The binder covers a mixed surface on a bacterial CBS domain-containing protein, where a loop rich in aromatic side chains lies among a short stretch of helix and charged residues from neighbouring strands and turns.

Target sequence: MPSMRSVMTPFPYFVDAGESLLVARTLMVRHEVRHLPVKDGDELLGVLTDRDLKRALDPDLGLPPKDELFVRDVFMPDPYTVDTSEPLDRVLEEMATRHMGSVLVTSHGRLAGIFTTTDACRILCGHLRALAPRPGDDAA

Starting design, a minibinder of 79 residues: SVIDELIDEQLKIIEREIKRTGGQGPEYIFNEAMDALIEQVREEAKKEGLSEEETEDLIVEAVDKLYKKFKKLLKRLAQ

Modelled complex:
Amino acid sequence: MPSMRSVMTPFPYFVDAGESLLVARTLMVRHEVRHLPVKDGDELLGVLTDRDLKRALDPDLGLPPKDELFVRDVFMPDPYTVDTSEPLDRVLEEMATRHMGSVLVTSHGRLAGIFTTTDACRILCGHLRALAPRPGDDAA
Amino acid sequence: SVIDELIDEQLKIIEREIKRTGGQGPEYIFNEAMDALIEQVREEAKKEGLSEEETEDLIVEAVDKLYKKFKKLLKRLAQ
Repeated sequence: MPSMRSVMTPFPYFVDAGESLLVARTLMVRHEVRHLPVKDGDELLGVLTDRDLKRALDPDLGLPPKDELFVRDVFMPDPYTVDTSEPLDRVLEEMATRHMGSVLVTSHGRLAGIFTTTDACRILCGHLRALAPRPGDDAA
Repeated sequence: SVIDELIDEQLKIIEREIKRTGGQGPEYIFNEAMDALIEQVREEAKKEGLSEEETEDLIVEAVDKLYKKFKKLLKRLAQ
């Protein structure tokens, strides 16, 4: 059974909870990511998503000026966090049961990686191709 | 340690860049230093014959140390 270490995206960019929401958006666009782990010192607080940003920055909501919104105002707290040794099948079951789009992966309590449902789909796609190769697929 | 020396070198680069830009975009400056540190740690781990798992754990620790020092640097520069 693969471990989360073997399937995670390692060393993800992250954002401080005190950072402005507009800077967080720029980081997502620049680095082409839809999820940013949120930190405050030693604490891994949660995940900020592009959906959270779009909702918070919607001008029709009458929220404060965008330069007055911070990451801590909008991120999802209480992230699903697992150790690098956690088996993939257990993580996938929990993600599906709890409807989670991402998992934070830690090593000795420190942020080591991130794993998303898009990653899960990519893995499944690869496994399906390996089971039933077609002409024109990669030479496996 | 060699890794602590690499961290301190990147922190000096971060401080120079923050001062050069007038404090604009410190998160981008950190991310560039983080990428450089990751590659430097990989090179040192390769010289020592470390496994991929050992190398990844070393990177996690190094990045965490750099981030903590970066946060302290930002506090000092804001005073």

The binder's second helix lies along the target's Phe11, Tyr13 and Phe14, while its third runs from the target's Arg5 past Arg110 and Lys39 to Asp16. All structures and binding effects here are computed, and only experiment could confirm them. Each candidate swaps binder residues in the incumbent, the best design so far.

## Positions 28, 31 and 67

The first candidate takes tyrosine 28 to tryptophan, asparagine 31 to isoleucine and tyrosine 67 to valine, and comes out far behind in the prediction. In the starting design, second-helix Tyr28 rests on the target's Arg30 and Asn31 hydrogen-bonds to its His31. Third-helix Tyr67 touches the target's Phe14 and Lys39 and bonds to Asp16. The candidate finds no reliable placement, and no single swap can be blamed.

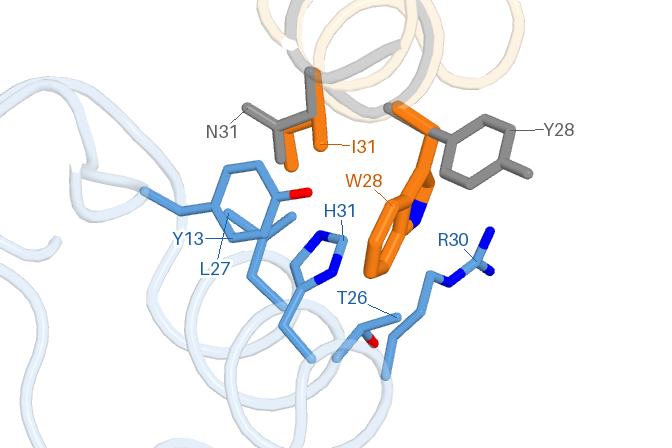
Asparagine 31 to isoleucine and tyrosine 28 to tryptophan, overlaid on the incumbent's pose, with old side chains gray, new ones orange and the target's Tyr13, Arg30 and His31 blue. These views use one predicted model apiece and draw its polar contacts as dashes; the discussion ignores those that don't recur across predictions.

## Position 30

With phenylalanine 30 to tryptophan, in the second helix, predicted binding is much worse. Phe30 meets the target's Phe14, aromatic against aromatic. The larger indole may not fit that space, though the modelled complex is too uncertain to show it.

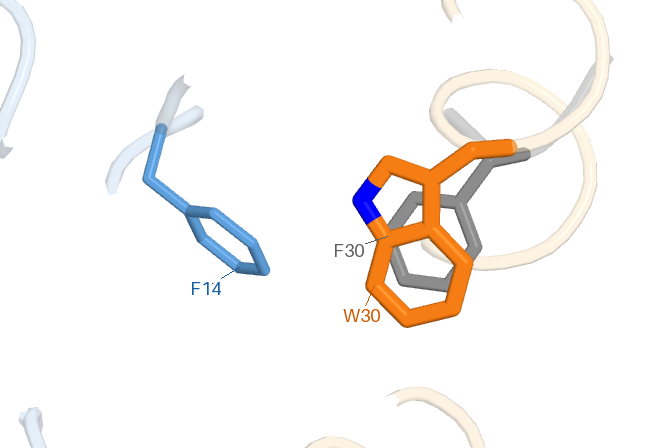
Phenylalanine 30 to tryptophan beside the target's Phe14.

## Position 57

Aspartate 57 to glutamate, in the third helix, gives a far poorer predicted binder. Asp57 forms a salt bridge with the target's Arg5 and a hydrogen bond with Ser107. Glutamate keeps the charge but yields no trustworthy pose, suggesting that the carboxylate's reach matters.

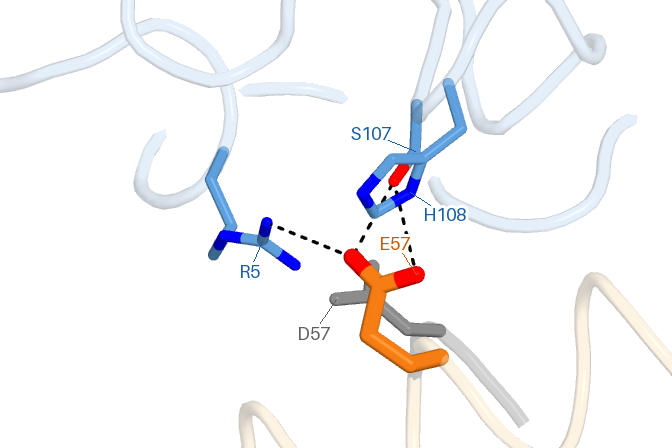
Aspartate 57 to glutamate near the target's Arg5, Ser107 and His108.

## Position 42

The modelled interface deteriorates with arginine 42 to asparagine, in the second helix. Arg42 only grazes the target's Phe11, and asparagine makes no lasting contact. Elsewhere, the binder's Tyr28 gains contact with the target's His31, but Asp57 loses its bridge to the target's Arg5, and packing against the target's Arg110 and Lys39 thins. A peripheral residue may thus influence how the whole binder sits.

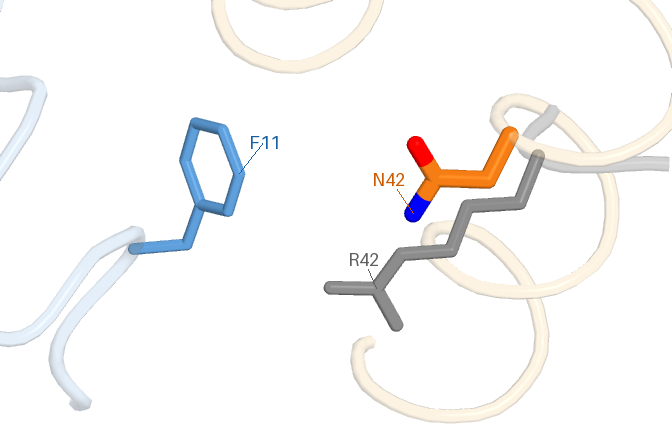
Arginine 42 to asparagine near the target's Phe11.

## Position 28

Tyrosine 28 to histidine is predicted to bind worse. Both rings lie against Arg30 on the target's helix, so the contacts leave the decline unexplained.

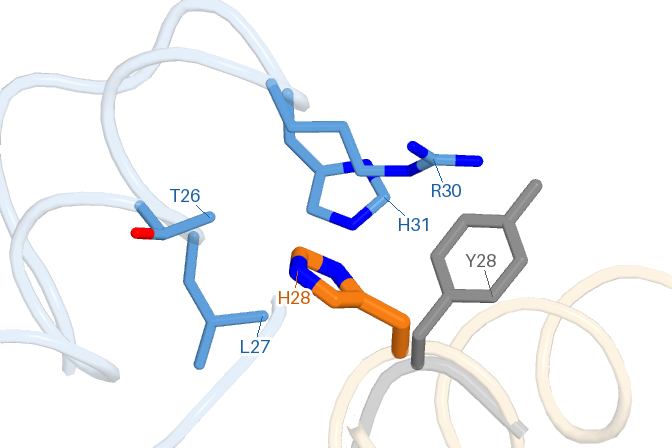
Tyrosine 28 to histidine facing the target's Thr26, Leu27, Arg30 and His31.

## Position 35

Aspartate 35 to glutamate, in the second helix, falls far behind in the prediction. Either acid touches and hydrogen-bonds to the target's Tyr13, but the binder's neighbouring Met34 shifts from the target's Phe11 to Tyr13. The longer acid may preserve its own bond at the expense of nearby packing.

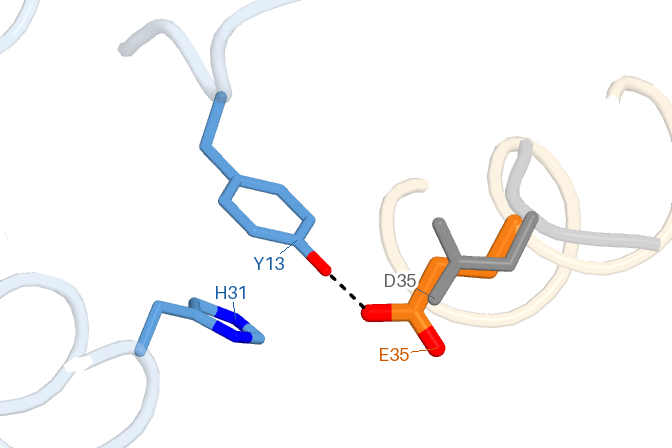
Aspartate 35 to glutamate near the target's Tyr13 and His31.

## Position 34

Methionine 34 to arginine, in the second helix, comes out ahead in the prediction and becomes the incumbent. Methionine simply leans on the target's Phe11. Arginine lies against Phe11 and Tyr13 and hydrogen-bonds to the backbone of Phe11 and Pro12. A long side chain tipped with hydrogen-bond donors suits a loop offering both rings and backbone carbonyls, and this apparently outweighs losing the bond between the binder's Asn31 and the target's His31.

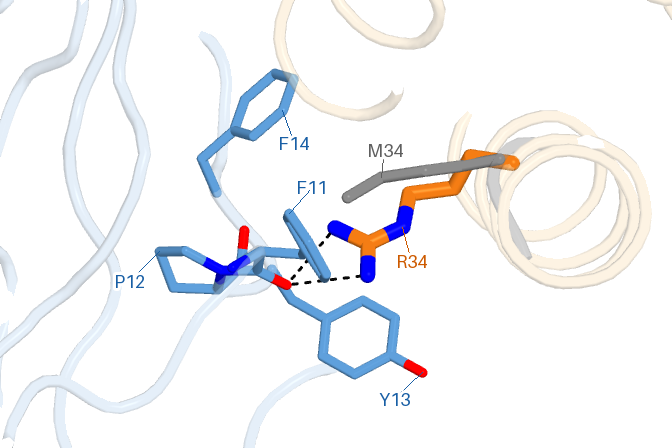
Methionine 34 to arginine along the target's Phe11, Pro12, Tyr13 and Phe14.

## Position 53

Glutamate 53 to arginine, in the third helix, makes a poorer predicted binder than the new incumbent. A salt bridge with the target's Arg5 gives way to a meeting of positive charges. Repulsion is the likely cost, even though the binder's Asn31 regains its bond to the target's His31.

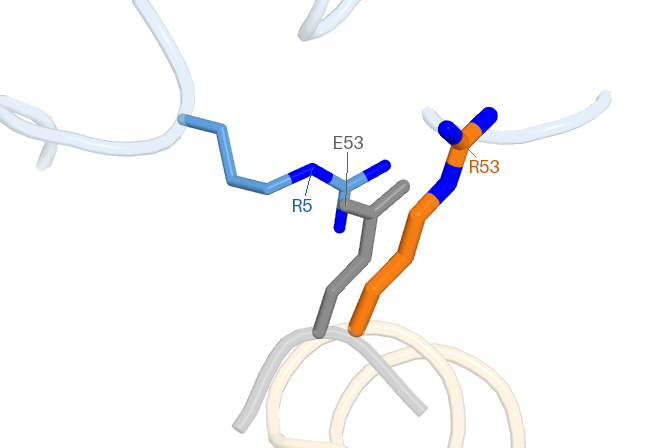
Glutamate 53 to arginine beside the target's Arg5.

## Position 56

One helical turn along, glutamate 56 to histidine makes the modelled interface deteriorate sharply. Glutamate bridges to the target's Arg5 and touches Phe11. Histidine hydrogen-bonds to Arg5, keeps Phe11 and also reaches Met8 and Ala112. Broader contact evidently fails to replace the charge pairing.

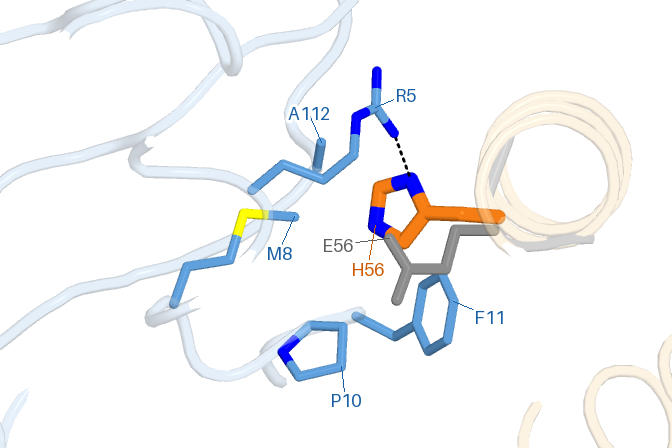
Glutamate 56 to histidine among the target's Arg5, Met8, Phe11 and Ala112.

## Positions 27, 34 and 35

This candidate combines glutamate 27 to tyrosine, arginine 34 to leucine and aspartate 35 to threonine, all in the second helix, and is predicted to bind far worse. Tyr27 bonds to the target's Asp16 and ends the like-charge encounter between Glu27 and the target's Glu19. However, Leu34 cannot make arginine's backbone bonds and merely brushes the target's Phe14, while Thr35 scarcely reaches the target's Tyr13. A looser hold on the loop is a plausible cause, but the swaps cannot be separated.

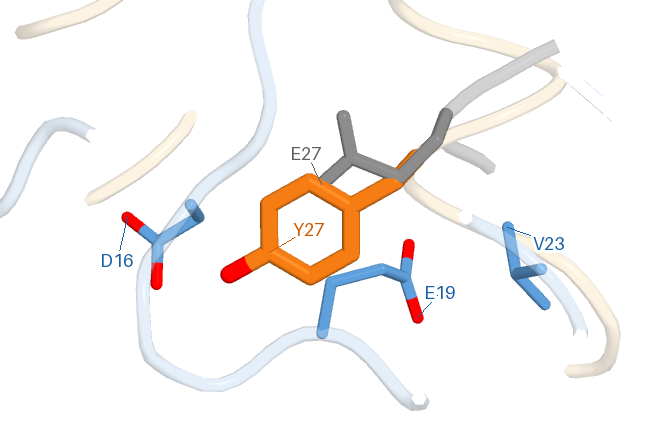
Glutamate 27 to tyrosine near the target's Asp16, Glu19 and Val23.

## Position 28 again

Tyrosine 28 to glutamate leaves predicted binding about level, and the incumbent stays. In this incumbent the tyrosine lies on the target's Thr26 and Leu27. Glutamate keeps Leu27, bridges to Arg30 and hydrogen-bonds to His31, so polar contacts may compensate for the missing ring.

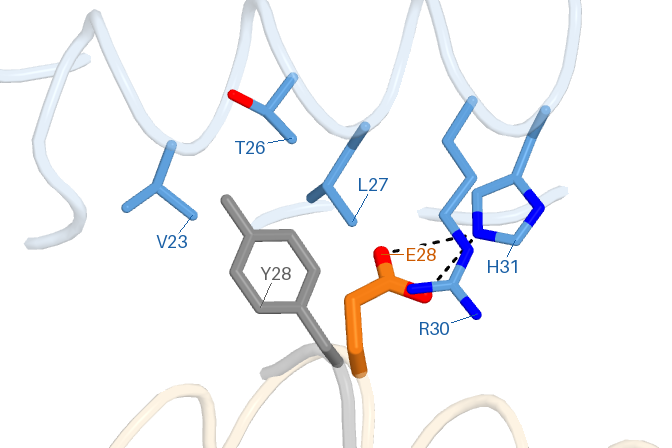
Tyrosine 28 to glutamate facing the target's Thr26, Leu27, Arg30 and His31.

## Position 68

The prediction hardly moves with lysine 68 to arginine, in the third helix, and lysine is retained. Lysine pairs with the target's Asp42, whereas arginine sits near the like-charged Arg110. That unfavourable-looking exchange suggests this particular salt bridge contributes little.

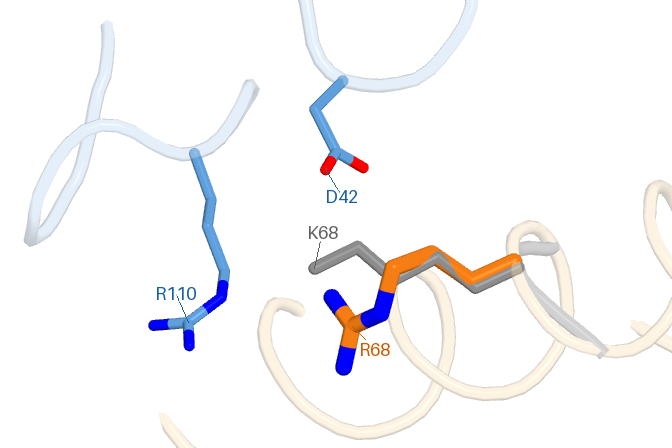
Lysine 68 to arginine near the target's Asp42 and Arg110.

## Positions 38, 64 and 68

Together, isoleucine 38 to leucine, aspartate 64 to asparagine and lysine 68 to glutamate give a much poorer predicted binder. In the incumbent, second-helix Ile38 touches the target's Phe11, and third-helix Asp64 bridges to the target's Lys39 and Arg110. The candidate has no dependable pose. Neutralising Asp64 and placing an acid near the target's Asp42 could both hurt, but neither is tested alone.

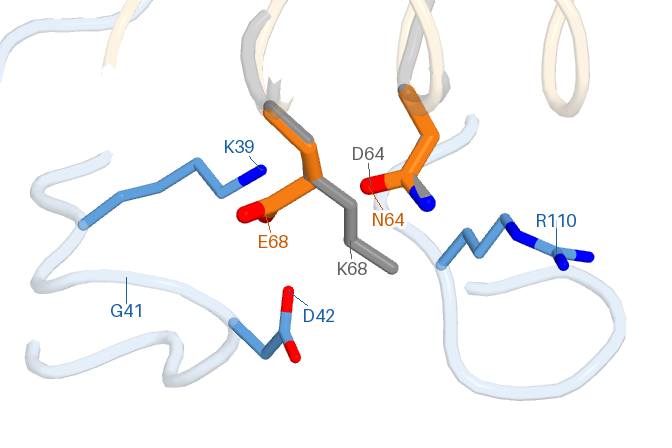
Aspartate 64 to asparagine and lysine 68 to glutamate, overlaid on the incumbent's pose near the target's Lys39, Asp42 and Arg110.

## Positions 34, 60 and 64

Arginine 34 to lysine, valine 60 to glutamate and aspartate 64 to lysine put this candidate far behind in the prediction. Lysine lacks the broad, forked tip with which Arg34 bonds to the target's loop. Third-helix Val60 nestles among the target's Phe11, Arg110 and Ala112, where a charge could be costly to bury, and Lys64 would face positive target residues. With no credible pose, these remain possibilities.

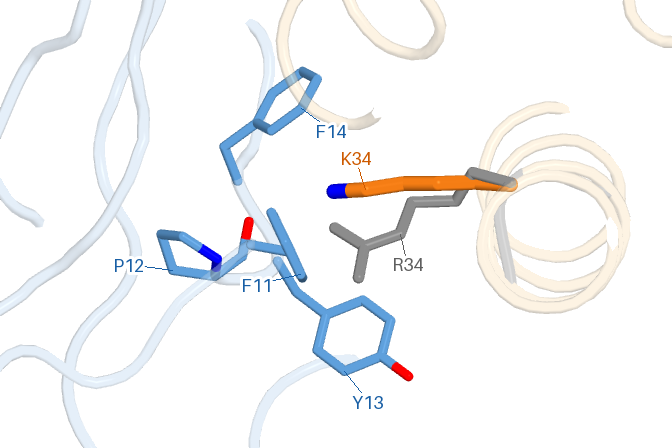
Arginine 34 to lysine, overlaid on the incumbent's pose along the target's Phe11, Pro12 and Tyr13.

## Positions 27, 31 and 63

With glutamate 27 to glutamine, asparagine 31 to valine and valine 63 to isoleucine, the modelled interface improves, and all three swaps pass into the new incumbent. Gln27 sheds the negative charge near the target's Glu19, bonds to the target's Phe14 backbone and touches its Val23 and Leu27. Val31, like asparagine, rests on the target's Tyr13. In the third helix, Ile63 reaches the target's Phe11 and Phe14, where valine had no consistent contact. The binder's Tyr67 also gains a bond to the target's Gly41 backbone. Relieved repulsion and fuller packing may both help, and the credit belongs to the set.

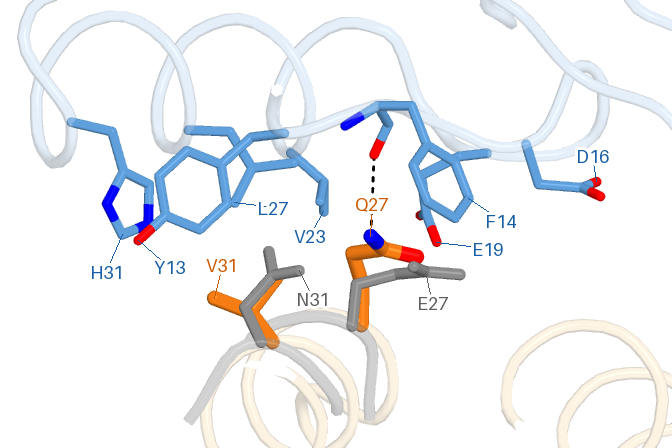
Glutamate 27 to glutamine and asparagine 31 to valine near the target's Tyr13, Phe14, Glu19, Val23 and Leu27.

## Position 68 again

On this background, lysine 68 to arginine is predicted to bind about as well as the incumbent, which stands. Arginine again leaves the target's Asp42 for the vicinity of Arg110, and the binder's Tyr67 loses its bond to the target's Gly41. Neither contact appears decisive.

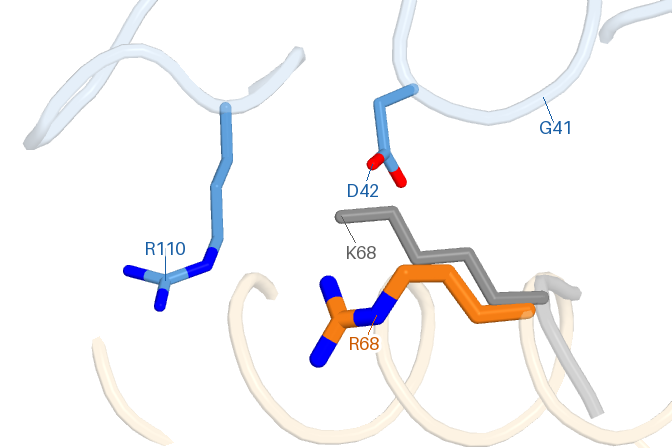
Lysine 68 to arginine near the target's Gly41, Asp42 and Arg110.

## Position 28 revisited

Tyrosine 28 to phenylalanine leaves the modelled interface essentially unchanged and is not carried forward. Either ring covers the target's Val23, Thr26, Leu27 and Arg30, so the hydroxyl seems dispensable.

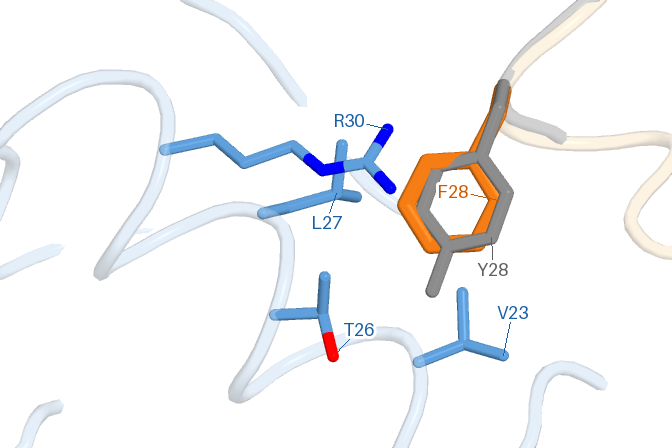
Tyrosine 28 to phenylalanine against the target's Val23, Thr26, Leu27 and Arg30.

## Positions 34, 35 and 71

Predicted binding drops steeply with arginine 34 to glycine, aspartate 35 to serine and lysine 71 to leucine. The swaps remove the arginine that bonds to the target's loop, shorten the binder's link to the target's Tyr13, and take away the third-helix charge that bridges to the target's Asp16 and Asp40. Glycine may also destabilise the helix. No convincing pose emerges, and the individual costs are unknown.

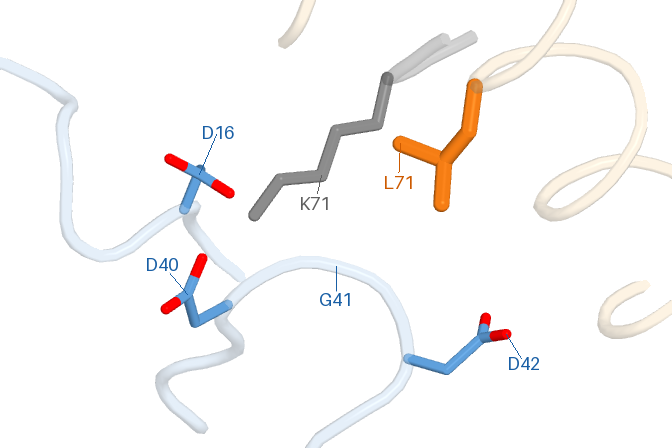
Lysine 71 to leucine near the target's Asp16, Asp40 and Asp42.

## What the target asks of a binder

The best design overall carries Gln27, Val31, Arg34 and Ile63. Its interface is modelled with confidence, and it is predicted to bind far better than the starting design.

Final sequence: SVIDELIDEQLKIIEREIKRTGGQGPQYIFVEARDALIEQVREEAKKEGLSEEETEDLIVEAIDKLYKKFKKLLKRLAQ

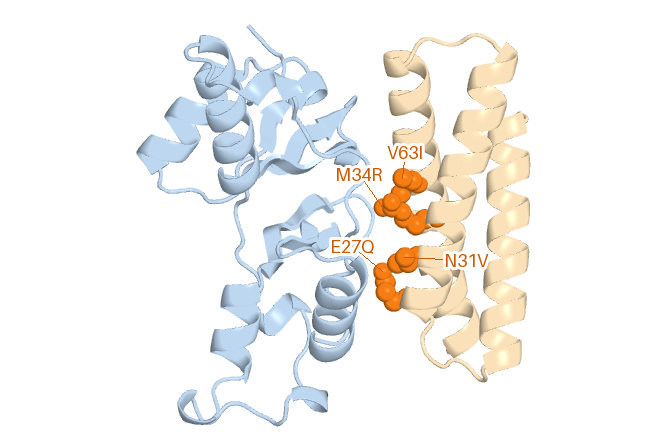
The final complex, with the target pale blue, the binder pale orange and side chains that differ from the start as orange spheres.

The predictions favor a binder that surrounds the target's Phe11 and Phe14 with well-fitted hydrophobic side chains, here Phe30, Ile38, Ile59, Val60 and Ile63, and bonds to that loop's backbone through Arg34. The binder's Asp35 holds the target's Tyr13. Neutral Gln27, Val31 and Ile63 are favored as a group.

Around this core, the predictions favor complementary charge: binder acids at 53, 56 and 57 facing the target's Arg5. The binder's Asp64 pairs with the target's Lys39 and Arg110, and its Lys71 with the target's Asp16 and Asp40, although these positions change only alongside others. Binder position 28 accepts tyrosine, phenylalanine or glutamate but does worse with histidine, and 68 accepts lysine or arginine.

The swaps to avoid, by these predictions, are those that strip negative charge from around the target's Arg5, shorten the binder's Arg42 to asparagine, enlarge its Phe30 to tryptophan, or lengthen its Asp35 or Asp57 to glutamate. On this surface, the right kind of chemistry also appears to need the right length.